Design review of a minibinder against an archaeal Nmd3 protein

The target was an archaeal Nmd3 N-terminal domain-containing protein, possibly a single domain of it. Its site combined a helix with neighboring strands, where hydrophobic side chains lay among lysines and arginines.

Target sequence: MNFCPICGKDTNKTFCKEHEQISFSHKNIILRVCKCQRYFYRNRWLPFKTLEEVGTKIAKECIREKVQVKPIINKEIEKKDFDIEVNYQGEIFTISGKVQVEQCPICSKKGTPYFVSTIQLRPKDDEMLEFVKNQVEKDEYAFIAKVVELKDGYNVLLSTNKIAMKISRKLNKSYKGELKITRKHFSRDRLKSKDLFRVTVFFKRE

Starting minibinder, 68 residues: NPKSPAELRAEALVERVYQMARDHMQRKGMDEMTGNEALIAVLMEGDYSEEELNIIFRNEDAILARLN

In silico complex, binder last:
Amino acid sequence: MNFCPICGKDTNKTFCKEHEQISFSHKNIILRVCKCQRYFYRNRWLPFKTLEEVGTKIAKECIREKVQVKPIINKEIEKKDFDIEVNYQGEIFTISGKVQVEQCPICSKKGTPYFVSTIQLRPKDDEMLEFVKNQVEKDEYAFIAKVVELKDGYNVLLSTNKIAMKISRKLNKSYKGELKITRKHFSRDRLKSKDLFRVTVFFKRE
Amino acid sequence: NPKSPAELRAEALVERVYQMARDHMQRKGMDEMTGNEALIAVLMEGDYSEEELNIIFRNEDAILARLN
């Protein structure tokens, strides 16, 4: 038999029912982010617009109960702790989260000779080359691994097949010409036994 | 053995791509567009992730066989 330390009422617990502390459990709340504005989630690196967005998503998944959460986190992508306001059944709780900065696989390959796809531009046309470069720069995920200048054109080596497919559509809309797309099996991931494919886009401007 | 959720999603993706390519060929006319051209059109028009593209390419021969 205990007495509630707040009101003195008899209780079988530490507090009476009116003063029983509302509690919940949570997993460690860790935001694994890259300076390129991607976060690690279920074995993938996904883009985000704000750290608050990421914090909200991760915190809700770390809390079993239905809650409203408000991360108090500045926009700087850096190693830090931050507070999370949790509204549970009308009461506000403050819990802690951490930001860990990691280099995502995309950033670790940037600036290397890594490539997956190729766009072959013909003839040698600096306007088309600049168009392609601009399209890659607008993409948050892709990069140009290398531009190879040839006597009759340019070959642009790209980090993803997705960006090559996107640019092929834009080239076909923006210029009159011949478009050919080929796909070949290629594997660099022998340990995972996954088939990888390499896309080559050929575009010859009229 | 029952298929995983990932396997089911992959099969659904492949079926959707086949159907869209088939629709392209039917609208254009079977004499005007090959199965390969229809598949390329679907890929150019869509917004597929790297994983989705690999799934589609892995199943490309099966898709093209159904389109012919």

All structures and binding effects described here were computed, and none was measured.

The first mutant carried p.Asn54Gln in the binder's third helix, where Asn54 hydrogen-bonded to the backbone of target Phe197. Predicted affinity was far lower, and no reliable bound arrangement emerged. Glutamine keeps the amide but adds a methylene, so the bond probably depended on asparagine's shorter reach.

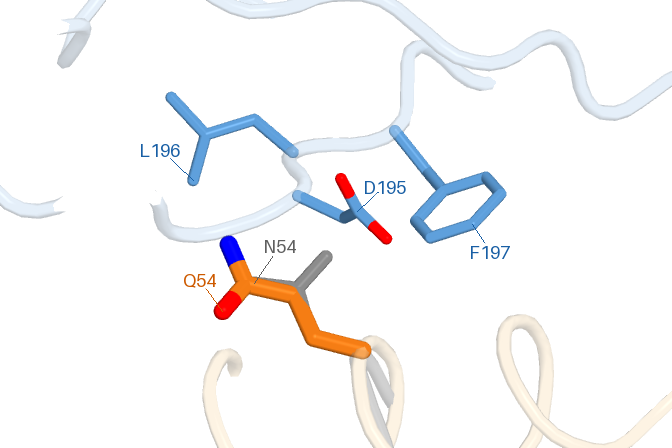
The edit p.Asn54Gln is overlaid on the earlier pose near target Asp195, Leu196 and Phe197, with the old side chain gray, the new one orange and target residues blue. Here and below, any dashes link polar atoms that lie close in one sampled model; the description keeps to bonds found in a majority of the models.

The next mutant paired p.Asn54Gln with p.Asn36Glu in the second helix, where Asn36 hydrogen-bonded to target Arg183. It ranked far lower than the starting design and could not be placed with confidence. The glutamine had done as much alone, so the glutamate's effect could not be read.

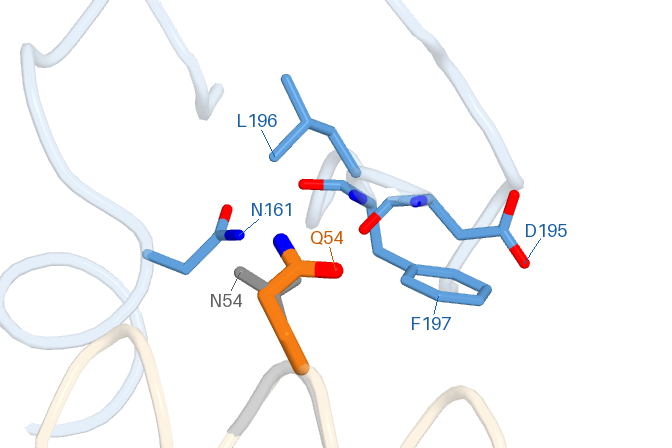
The edit p.Asn54Gln is overlaid on the earlier pose beside target Asn161, Asp195, Leu196 and Phe197.

Another mutant combined p.Met44Tyr with p.Asn54Met. Met44, in the second helix, lay against target Arg169, Leu179 and Ile181 and hydrogen-bonded through its backbone to Arg169, while Asn54 held the target backbone at Phe197. The pair was computed to be highly unfavorable, leaving the binding mode uncertain. Methionine cannot replace the amide's hydrogen bond, and tyrosine may have been too bulky, but the two effects were not separated.

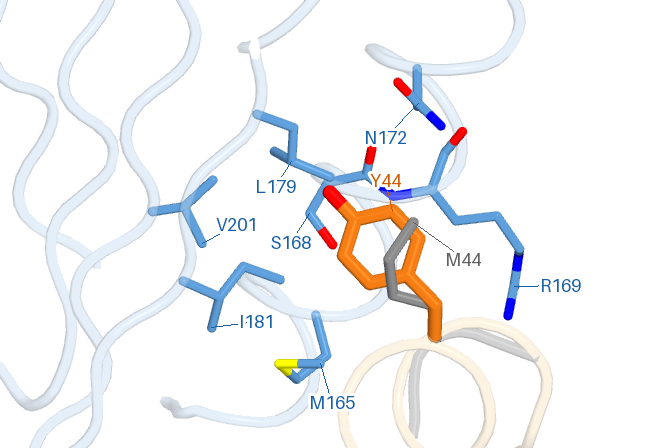
The edit p.Met44Tyr is overlaid on the earlier pose among target residues including Arg169, Leu179 and Ile181.

The single edit p.Met44Gln changed that same methionine between the target's helix and strand. This mutant was expected to be a weaker binder. Gln44 hydrogen-bonded to the side chain and backbone of target Ser168 and still touched Arg169 and Ile181, but no longer Leu179. The new polar bonds apparently did not repay the loss of hydrophobic contact.

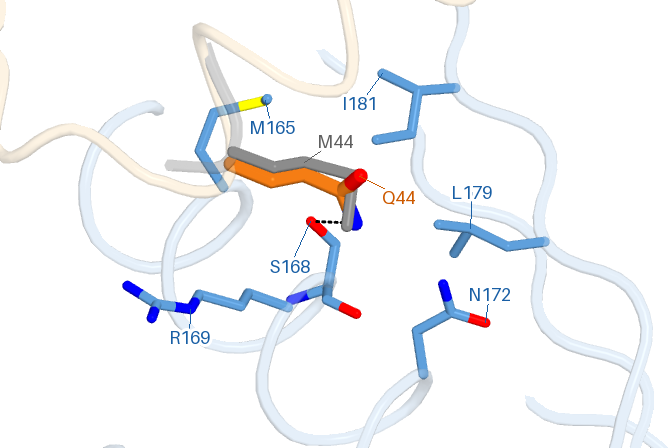
The edit p.Met44Gln is shown with target residues including Ser168, Arg169, Leu179 and Ile181.

In the third helix, p.Glu60Met replaced a glutamate that formed a salt bridge with target Arg183. Predicted affinity was essentially unchanged, and the edit was not kept. Met60 rested against Arg183, which gained a salt bridge to binder Asp61 and a hydrogen bond to the backbone of binder Phe57 while losing contact with binder Asn36 and Ile40. These exchanges may have roughly cancelled.

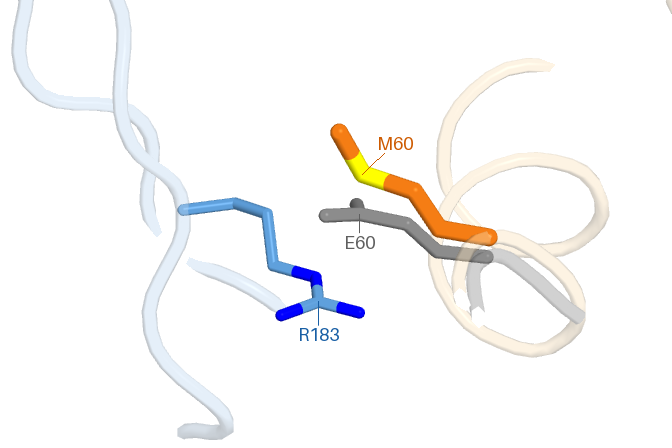
The edit p.Glu60Met is shown beside target Arg183.

The edit p.Glu50Leu altered a third-helix residue that lay against target Thr160 and Asn161 and hydrogen-bonded to the backbone of Asn161 and Lys162. The modelled interface deteriorated sharply, with no dependable pose remaining. Glutamate probably capped the exposed backbone amides at the start of the target helix, which leucine cannot do.

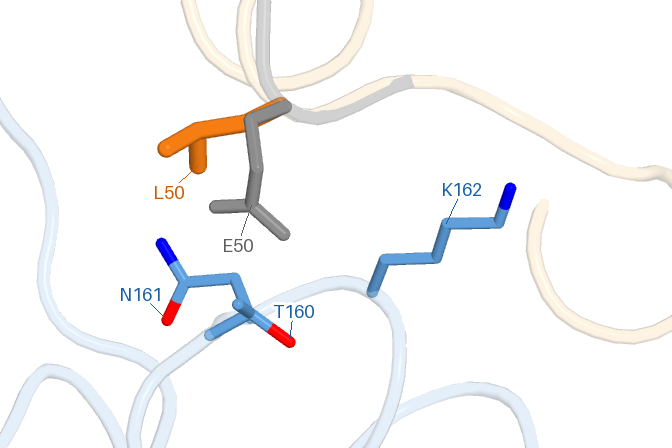
The edit p.Glu50Leu is overlaid on the earlier pose near target Thr160, Asn161 and Lys162.

A further mutant joined p.Asn36Glu to p.Asp47Tyr, changing both a hydrogen-bond partner of target Arg183 and a loop aspartate that formed a salt bridge with target Lys162. Its predicted affinity was much lower, and its position on the target was unresolved. Losing an acid beside this basic helix may have contributed, although either edit could have been responsible.

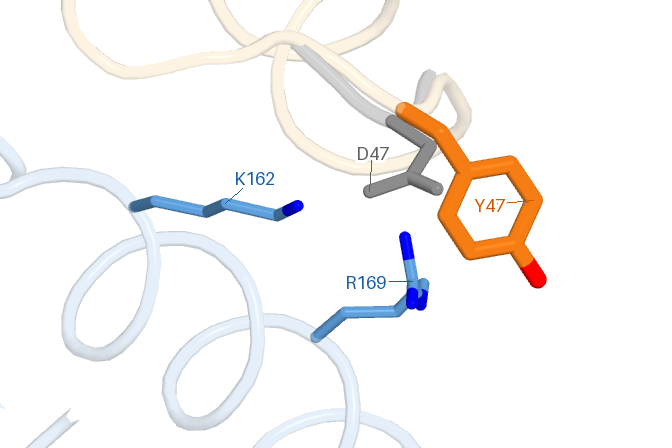
The edit p.Asp47Tyr is overlaid on the earlier pose with target Lys162 and Arg169.

The edit p.Glu32Arg reversed the charge of a binder loop residue that had no lasting contact with the target. The mutant ranked higher and replaced the starting design as the running best. Arg32 made no persistent contact either, so the interface contacts did not explain the gain.

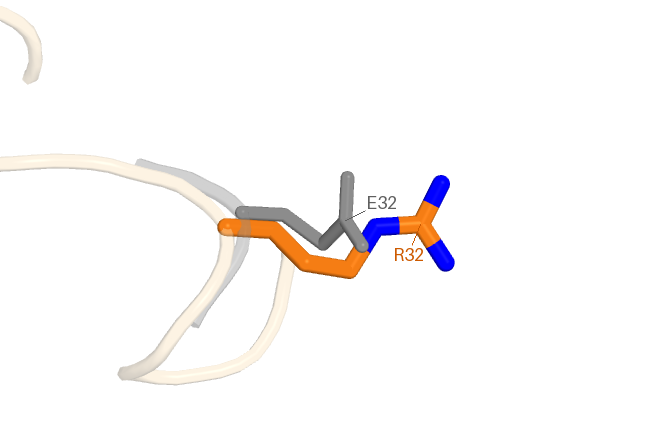
The edit p.Glu32Arg is shown, with no target residue near enough to draw.

On the Arg32 background, p.Asn36Glu alone replaced the asparagine that hydrogen-bonded to target Arg183. It was computed to be strongly unfavorable, and no convincing complex formed. An acid near arginine might have seemed complementary, but the longer, charged side chain perhaps fitted poorly against the target strand. Loss of the Arg183 bond was an unlikely full explanation, since p.Glu60Met had shed it at no net cost.

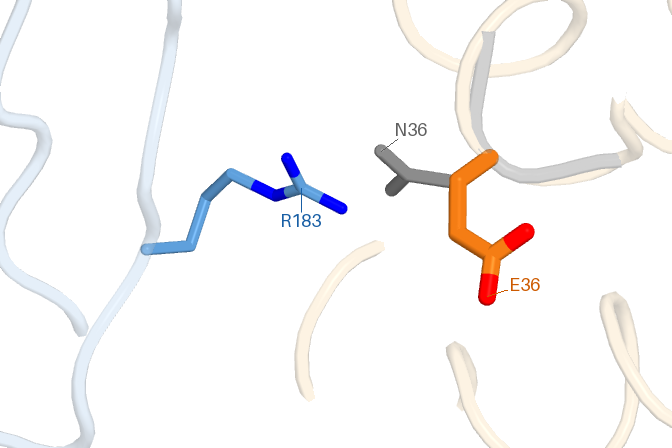
The edit p.Asn36Glu is overlaid on the earlier pose beside target Arg183.

Next came p.Leu43Ala together with p.Glu60Met. Leu43, in the second helix, only grazed target Met165, and Glu60 was paired with target Arg183. The modelled interface improved greatly, and both edits joined Arg32 in the running best. Ala43 sat against Met165, its backbone hydrogen-bonded to target Arg169, and Met60 lay along Arg183. Binder Asn36 left Arg183 to touch target Lys180 and bond to the backbone of target Ile181, a residue that binder Leu39 now also reached. The smaller alanine plausibly let the helix settle more snugly. The earlier neutral result for p.Glu60Met pointed toward Ala43, but alanine was never tested alone, and the edits may have cooperated.

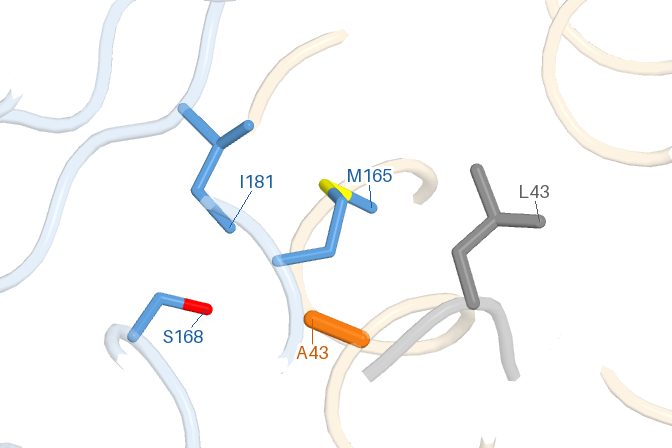
The edit p.Leu43Ala is shown with target Met165, Ser168 and Ile181.

The edit p.Arg58Ala shortened a third-helix side chain that leaned on target Phe197. This mutant ranked about level with the running best and was not carried forward. Ala58 still touched Phe197, and binder Asn54 gained contact with target Leu196, suggesting that arginine's length and charge were dispensable.

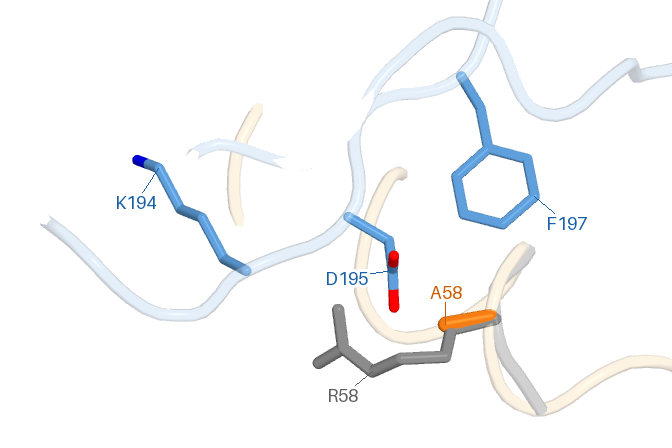
The edit p.Arg58Ala is shown near target Lys194, Asp195 and Phe197.

The pair p.Asn36His and p.Arg58Glu changed the asparagine bonded to the target's Ile181 backbone and the arginine beside target Phe197. The result was expected to be a much weaker binder. His36 merely brushed Ile181, and binder Leu39 lost its hold on target Ile181, Thr182 and Arg183. Glu58 still met Phe197 but put a negative charge near target Asp195. Both the loosened strand contacts and charge repulsion could have mattered.

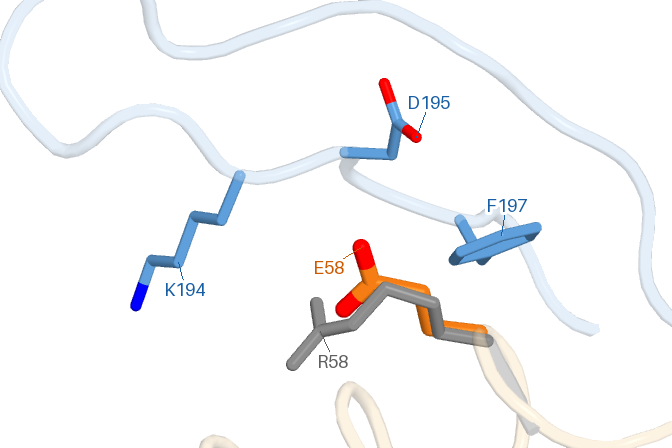
The edit p.Arg58Glu is shown near target Lys194, Asp195 and Phe197.

Within the second helix, p.Asn36Ala was combined with p.Leu39Asp. Asn36 had engaged target Lys180 and Ile181, and Leu39 had covered target Ile181, Thr182 and Arg183. Predicted affinity was lower. Ala36 lost the backbone bond and scarcely reached Ile181. Asp39 still touched Ile181 and formed a salt bridge with Arg183, but binder Asp61 and Phe57 lost their polar bonds to that arginine. The new bridge may simply have displaced an existing one, though neither edit was isolated.

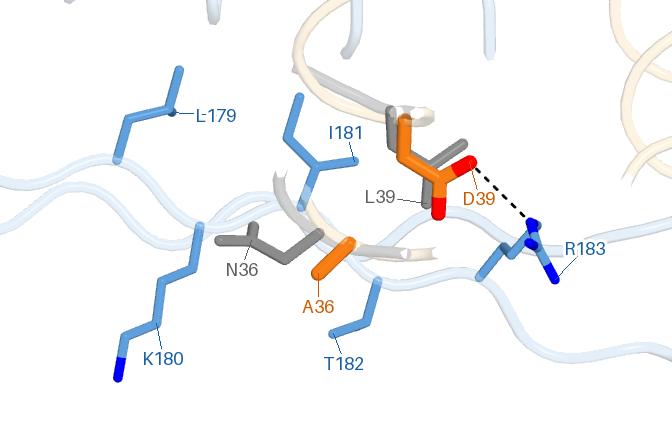
The edits p.Leu39Asp and p.Asn36Ala are shown along target Leu179 through Arg183.

The edit p.Arg58Ser put a small polar residue in place of the arginine against target Phe197. The modelled interface neither improved nor deteriorated appreciably, and the running best stood. Ser58 retained the contact, as alanine had, so the part of the residue nearest the backbone probably sufficed.

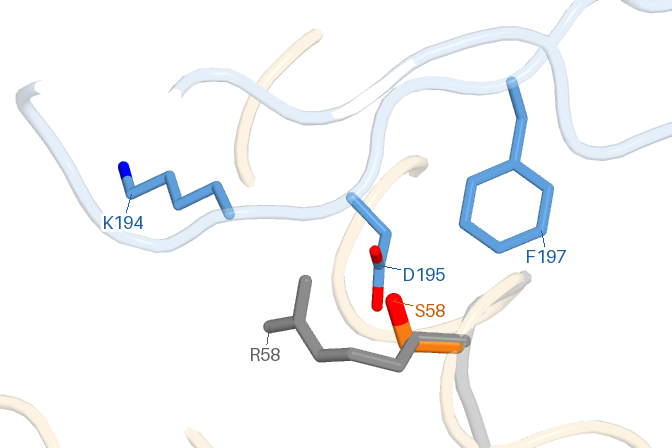
The edit p.Arg58Ser is shown near target Lys194, Asp195 and Phe197.

With p.Asn54Tyr, an aromatic ring replaced the amide bonded to the backbone of target Phe197. The mutant ranked far lower. Tyr54 lay against Phe197 without the hydrogen bond. Like the glutamine and methionine mutants, this was consistent with a need for a short, precisely placed amide.

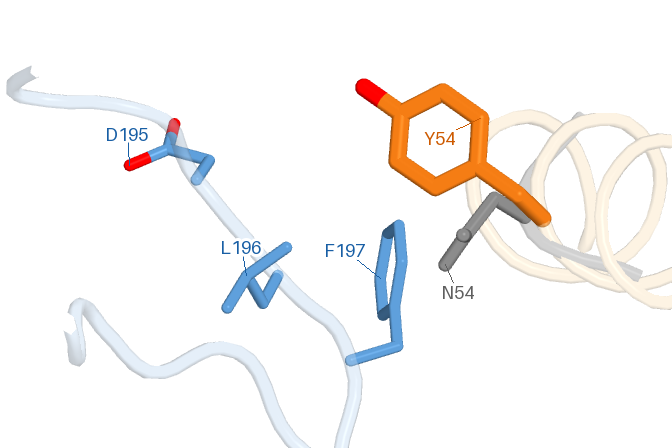
The edit p.Asn54Tyr is shown with target Asp195, Leu196 and Phe197.

The best design overall carried p.Glu32Arg, p.Leu43Ala and p.Glu60Met. It ranked far higher than the start, and its interface was predicted with confidence.

Final sequence: NPKSPAELRAEALVERVYQMARDHMQRKGMDRMTGNEALIAVAMEGDYSEEELNIIFRNMDAILARLN

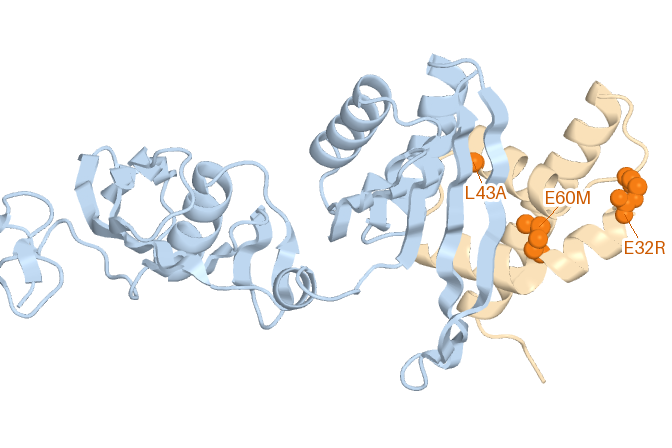
The final complex is shown with the target pale blue, the binder pale orange and the side chains changed from the start as orange spheres.

The predictions favored a binder that satisfied the target's exposed backbone, with Glu50 at the start of the target helix, Asn54 at target Phe197 and Asn36 at target Ile181. Around these anchors, the preferred design had nonpolar side chains: Leu39 and Ile40 along the target strand, a small Ala43 against target Met165, Met44 and Leu53 on the target helix, and Phe57 against target Phe197 and Val199. Binder Asp47 and Asp61 paired with target Arg169 and Arg183, respectively. Arg32 was favored for unexplained reasons, and Met60 in company with Ala43, while position 58 accepted arginine, alanine or serine.

The predictions argued against enlarging Asn54, making Glu50 hydrophobic, or placing glutamate at 36 or glutamine at 44. Acids at binder positions 39 and 58 and tyrosines at 44 and 47 were also suspect, although they appeared only alongside other edits.